Designing a minibinder against an ArsR family regulator from Chloroflexota

The chemical problem at this site was to cover a largely nonpolar stretch of helix and a neighbouring aromatic loop while accommodating the polar and charged groups around them. The target was an ArsR family transcriptional regulator from Chloroflexota, possibly just one domain of it, and the binder had 64 residues. All structures and binding effects here are computed and would need experiments to confirm them.

Target sequence: MSEYLSDADAITDFAAYPPPVEPAFFNTGVYQALADPKRLAILYALAKRPYHVMALAEELNMPQSTVSRHLRILRQQSLVTKERNGAFITYRLADRRIIQVMEVVRQIMSNLMEKKTAVLQE

Starting binder: MSDEEQFRRLARRFRRRKRRTGLSPIDVAVELAEEAPSDEERMKVIMGSAIIIVLGLANAEDDD

Backbone model:
């Protein structure tokens, strides 16, 4: 009964202190993720479940070397993390908000294209 | 100018435009993207605006 304690109680600082100004995720990592279609595909796959590199390469029909390179870039931007379980290394999405950003980009681009069509003139 | 400075300037432009026009965040992003002077700048505006929208920075109280 008394074993309630967990890291969940670490939510602490917003009530007592202002949250930190935007971490590195808010700066440039998302820009770089959105600039490459292959990295976007990797992020979408990781939003569904973790993968090791070979499984991700098979899922996306990409060469394993390509996936490894993009995973390294995504890790350097803190957008994915890796976890070692014995002989296996799995990758997972570090922050689910990247998926929301990608969806908003698509919405902006879609609306921009509709507006270009609507304002065509002679 | 650094990418971080460019992003902060975009965030201030975004909030000011939203406040002045009352447009939805998506429509603000579209207006700013249409004003971009080049394809490269337009993509930066689109990506930066999406980040601003998702992170709730469009509604931050900020004295521009």
């Amino acid at each position: 009964m008394s074993e309630y304690l967990s890291d969940a109680d670490a939510i602490t600082d917003f009530a007592a202190y202002p949250p930190p100004v935007e971490p590195a995720f808010f700066n440039t990592g998302v820009y770089q993720a959105l600039a490459d279609p292959k990295r976007l595909a990797i992020l979408y796959a990781l939003a569904k479940r973790p993968y090791h590199v070979m499984a991700l390469a098979e899922e996306l029909n990409m060469p394993q070397s390509t996936v490894s390179r993009h995973l390294r870039i995504l890790r350097q931007q803190s957008l994915v993390t890796k976890e070692r379980n014995g002989a296996f290394i799995t990758y997972r999405l570090a922050d689910r908000r990247i998926i929301q950003v990608m969806e908003v980009v698509r919405q902006i681009m879609s609306n921009l294209m509709e507006k270009k069509t609507a304002v065509l003139q002679e | 100018m650094s990418d971080e400075e460019q992003f902060r300037r975009l965030a201030r432009r975004f909030r000011r435009r939203k406040r002045r026009t009352g447009l939805s965040p998506i429509d603000v992003a579209v207006e700013l993207a249409e004003e971009a002077p080049s394809d490269e700048e337009r993509m930066k505006v689109i990506m930066g605006s999406a980040i601003i929208i998702v992170l709730g920075l469009a509604n931050a109280e900020d004295d521009d």

The binder's third helix lay against target V101, V104 and V105, reaching across to target F26 and Y31. Its second helix met target I108, L112 and K115, while its first touched target T28. Each candidate made three substitutions in the incumbent, the best binder so far, so individual effects can only be inferred.

Candidate 1. The I26T/K44H/L55F variant was predicted to bind about as tightly as the incumbent, which stayed. H44 gained a hydrogen bond to target Y31, T26 loosened the contact with target Q107 and I108, and F55 traded target F26 for F25. Gains and losses may have cancelled in the shifted pose.

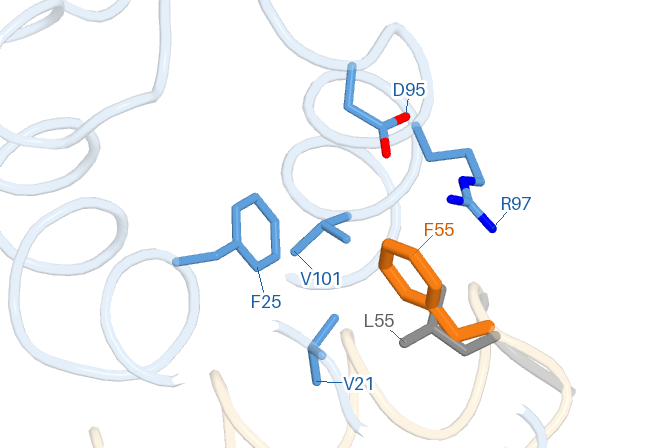
L55F near target F25 and R97, with the old binder laid onto the new pose; old side chains are gray, new ones orange and target residues blue. Only one of the repeated predictions is pictured each time, with dashes for its possible hydrogen bonds; the text counts only contacts that most of the models share.

Candidate 2. With E34Q/R42A/K44F, the binder was expected to bind about as well, and the incumbent remained. Q34 lost the salt bridge to target K115, while A42 removed a positive charge near target K116, plausibly an even trade. F44, like the lysine before it, only grazed target Y31.

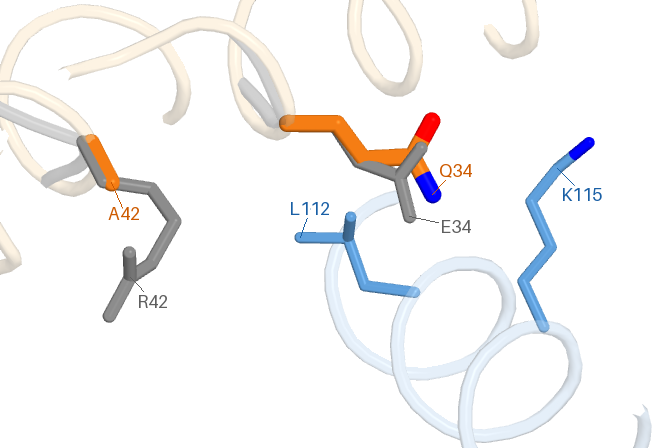
E34Q/R42A near target L112 and K115, with the old binder laid onto the new pose.

Candidate 3. A33L/G48S/I53A yielded a binder predicted to grip far less firmly. No reliable pose emerged, leaving no new contacts to inspect. Shortening I53 probably sacrificed its packing on target V104, and the larger residues at 33 and 48 may have crowded target L112 and Y31.

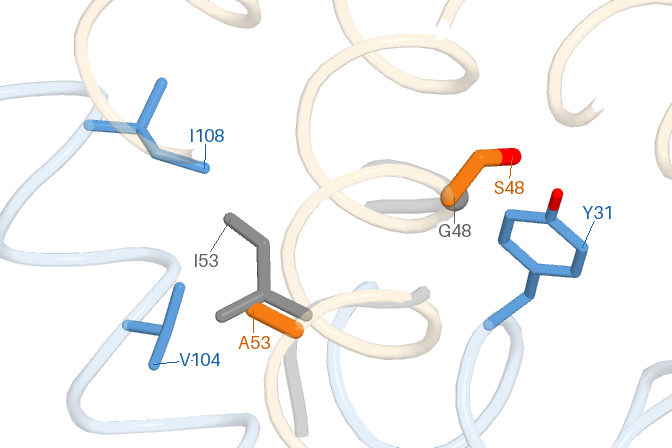
I53A/G48S near target V104 and Y31, with the variant laid onto the earlier pose.

Candidate 4. Bearing E4K/F7Q/A29D, the binder was modelled as binding far more weakly, with no dependable placement. A29 in the second helix had rested on target I108, where an aspartate would pay to shed its water. The first-helix residues, E4 and F7, had made little contact to lose.

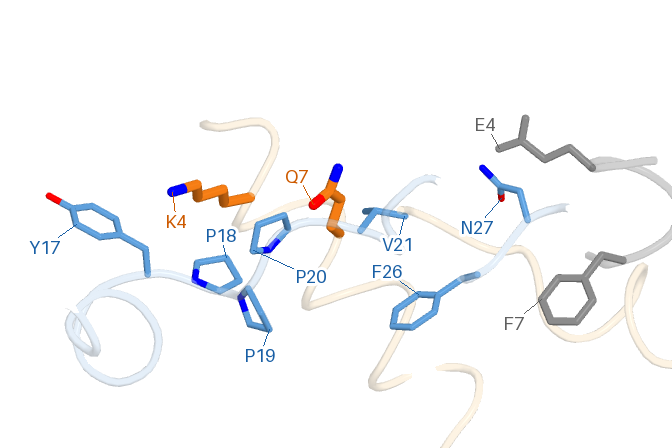
F7Q/E4K near target F26 and N27, with the variant laid onto the earlier pose.

Candidate 5. The E34Q/A50R/L55V variant was predicted to bind much less tightly and could not be docked with confidence. E34Q had been tolerated in candidate 2, so suspicion fell on the third helix. R50 put a long, charged side chain where alanine had met target V104 and V105, and V55 shortened a residue that had reached target F26 and R97.

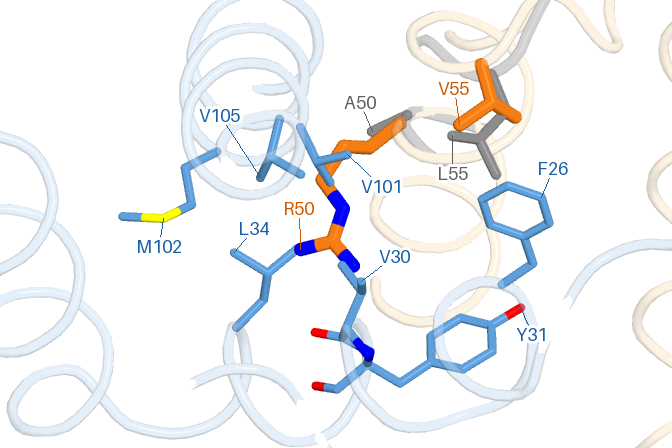
A50R/L55V near target F26, V101 and V105, with the variant laid onto the earlier pose.

Candidate 6. With E4I/F7L/M47F, the binder was expected to bind more tightly, and it became the incumbent. F47 kept methionine's contacts with target Y31 and L34 and added M102 and V105, suggesting that the ring filled this nonpolar hollow better. In the first helix, I4 now packed on target F26, and L7 on target F26, N27 and T28. The shifted pose also paired binder R8 with target E22 in a salt bridge.

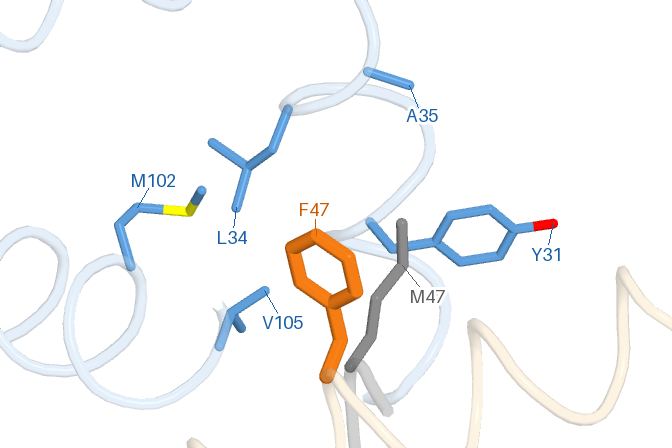
M47F among target Y31, L34, M102 and V105.

Candidate 7. L7F/A50M/I51V gave a binder with a far weaker predicted grip and no trustworthy pose. A50 had sat against target V101, V104 and V105, probably with little room for methionine. F7 undid a recent substitution, and V51 trimmed a side chain that had touched target F25, F26 and V101.

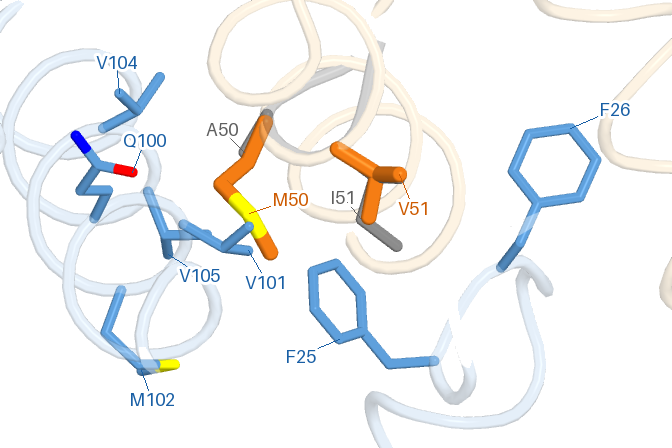
A50M/I51V near target F25, F26, V101 and V104, with the variant laid onto the earlier pose.

Candidate 8. Bearing F47M/A50G/G56H, the binder was computed to bind less strongly. M47 no longer reached target M102, and G50 only brushed the target valines, while H56 in the loop added next to nothing. Glycine removes a packing methyl group and tends to destabilize helices, so smaller did not appear to help at position 50 either.

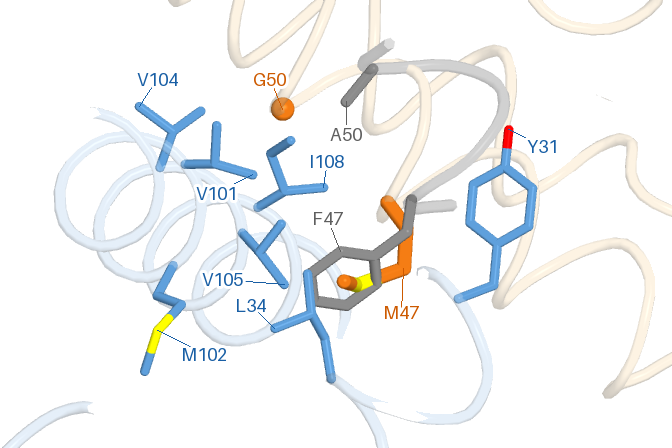
F47M/A50G near target M102, V101, V104 and V105.

Candidate 9. The E34W/A50M/I51T variant was predicted to bind far less tightly. W34 spread along the target helix but forfeited the K115 salt bridge, M50 reached target F26, and T51 gave up target F25 and V101 while hydrogen bonding to Y31. Binder I4 and L7 both left target F26. The extra bulk at 50 may have displaced the binder, which new contacts did not make up for.

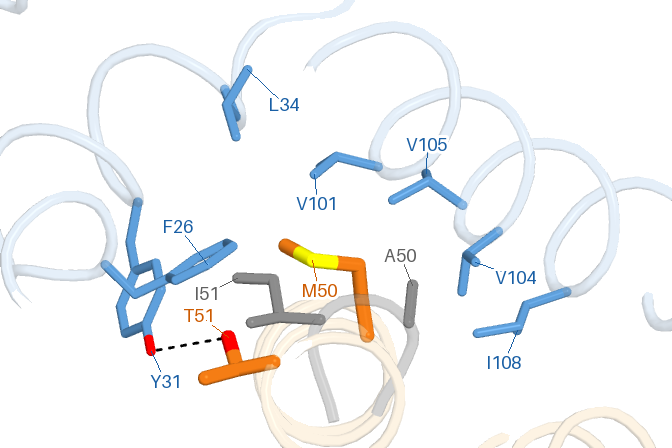
A50M/I51T near target F26, Y31, V101 and V105.

Candidate 10. With D3H/I51F/A60F, weaker binding was expected. H3 gained a hydrogen bond to the backbone of target T28, F51 kept isoleucine's partners, and F60 found target Y17. The likely cost came elsewhere, as the shifted binder lost the R8 salt bridge and the packing of I4 on target F26.

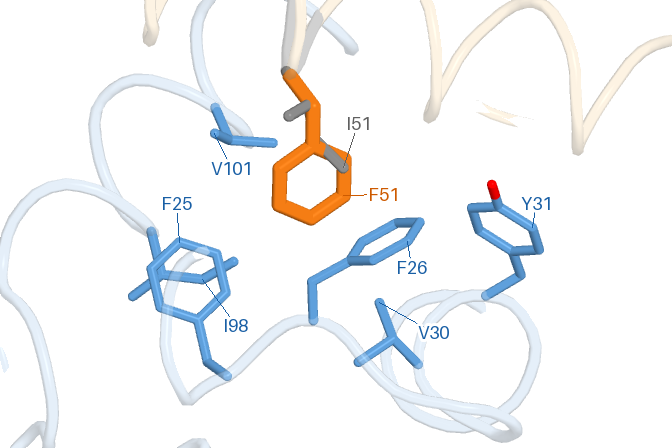
I51F near target F25, F26 and V101, with the old binder laid onto the new pose.

Candidate 11. D3S/L7H/A29I produced a binder predicted to hold the target less firmly. S3 and I29 kept their predecessors' partners, but H7 retained only target F26, losing N27 and T28. The I4 contact and R8 salt bridge also went, suggesting that leucine seated the first helix better than the more polar histidine.

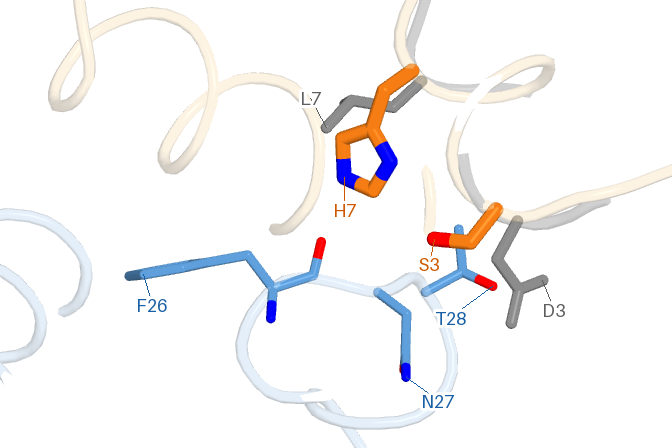
L7H/D3S near target F26, N27 and T28, with the old binder laid onto the new pose.

Candidate 12. Bearing L7F/D39E/F47R, the binder had a lower predicted affinity. R47 touched target L34 and A35 but abandoned Y31, M102 and V105, as might be expected of a charge in a nonpolar hollow. F7 left the target loop for Y31, and position 39 stayed out of contact.

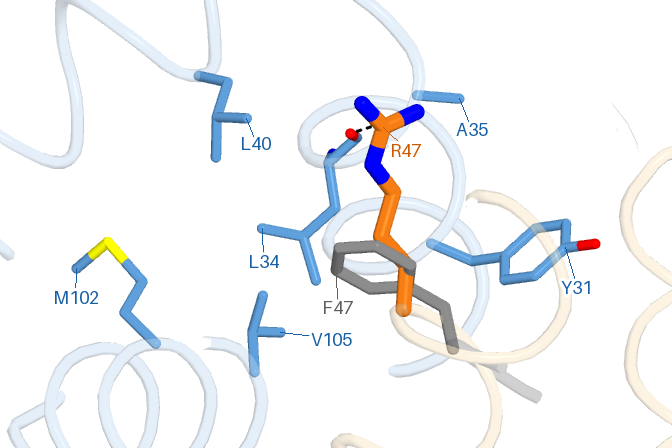
F47R near target Y31, L34, A35, M102 and V105.

Candidate 13. The D3T/D27Q/A50N variant was predicted to bind much less tightly, and its placement was uncertain. Binder D3 had touched target N27, and binder D27 had only skimmed target N111. The likelier cause was N50, a larger, polar residue facing valines whose side chains offer no hydrogen bonds.

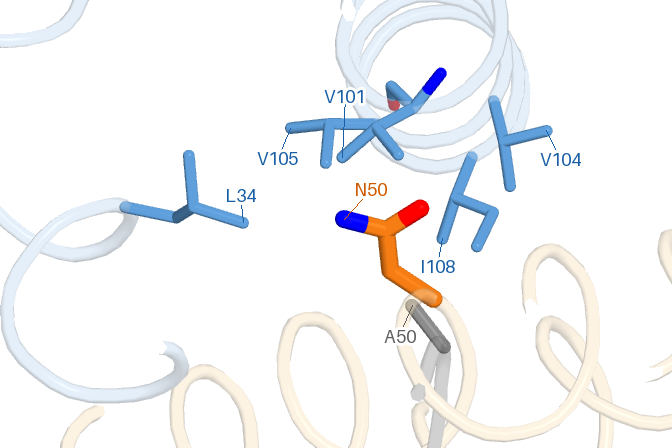
A50N near target V101, V104 and V105.

Candidate 14. With I4W/E34M/L55E, the binder was expected to bind less tightly. E55 formed a salt bridge with target R97 but gave up packing on target P23 and F26. W4 also left target F26, moving to F14, P19 and P23, and M34 lost the salt bridge to target K115. One new ion pair apparently could not repay these losses.

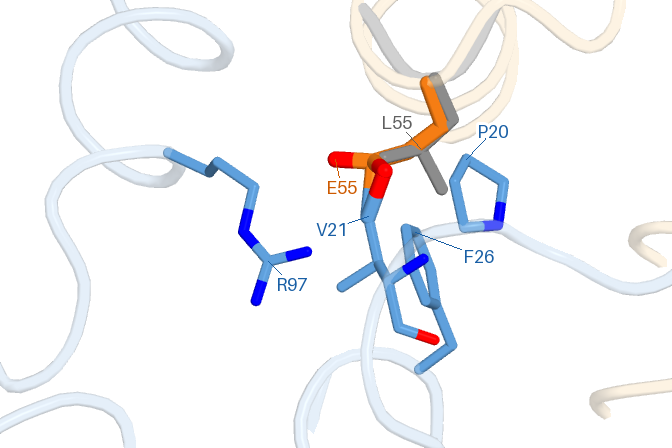
L55E near target P20, F26 and R97, with the old binder laid onto the new pose.

Candidate 15. V30L/E40D/I51L yielded a weaker predicted grip. L30 added target I108 and N111, and D40 remained marginal, but L51 kept only target F25, losing F26 and V101. Leucine and isoleucine are isomers, so shape may have mattered here as well as hydrophobicity.

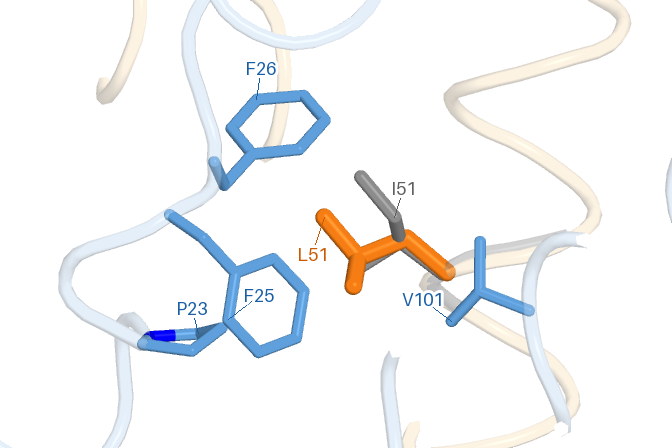
I51L near target F25, F26 and V101, with the old binder laid onto the new pose.

Candidate 16. Bearing I26T/P37A/A60E, the binder was predicted to bind more strongly and became the incumbent. T26 only grazed target Q107 and N111, where isoleucine had packed on Q107 and I108, and loop residues 37 and 60 made no lasting contact before or after. The contacts do not explain the gain, and I26T had also appeared in candidate 1 without a net benefit.

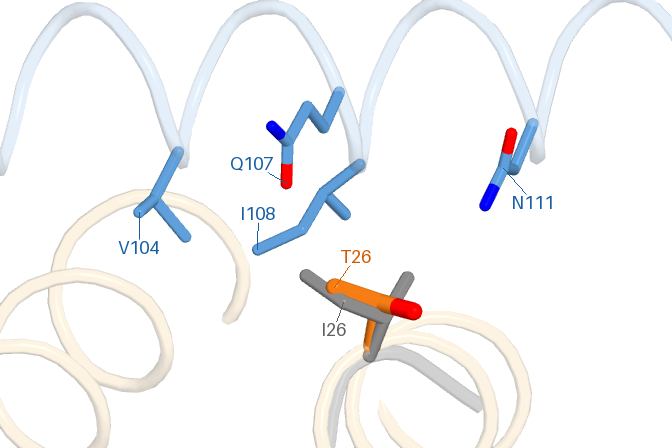
I26T near target Q107, I108 and N111.

Candidate 16 was the best overall, combining E4I/F7L/M47F with I26T/P37A/A60E. It had a confidently modelled interface and was predicted to bind far better than the starting design.

Final binder: MSDIEQLRRLARRFRRRKRRTGLSPTDVAVELAEEAASDEERMKVIFGSAIIIVLGLANEEDDD

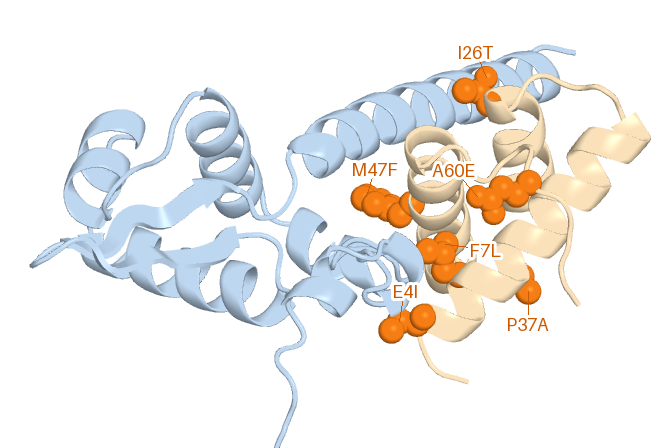
The final complex, with the target pale blue, the binder pale orange and side chains that differ from the start as orange spheres.

For this target, the predictions favored a closely fitted nonpolar third helix: phenylalanine at binder position 47 against target Y31, L34, M102 and V105, alanine at 50 against the target valines, and isoleucine at 51 toward target F25 and V101. Binder I46, I53, V54 and L55 extended that surface. On the flanks, the predictions favored I4 and L7 against target F26, with A29 and V30 along target I108 and L112. Binder R8 and E34 supplied salt bridges to target E22 and K115, though the latter seemed dispensable in one combination.

Every candidate that replaced A50 or I51 was predicted to bind worse, always with other substitutions present. The pattern argues against bulk or polarity at 50, charge at 29 or 47, and added contacts that come at the price of pulling the first helix off the target's aromatic loop.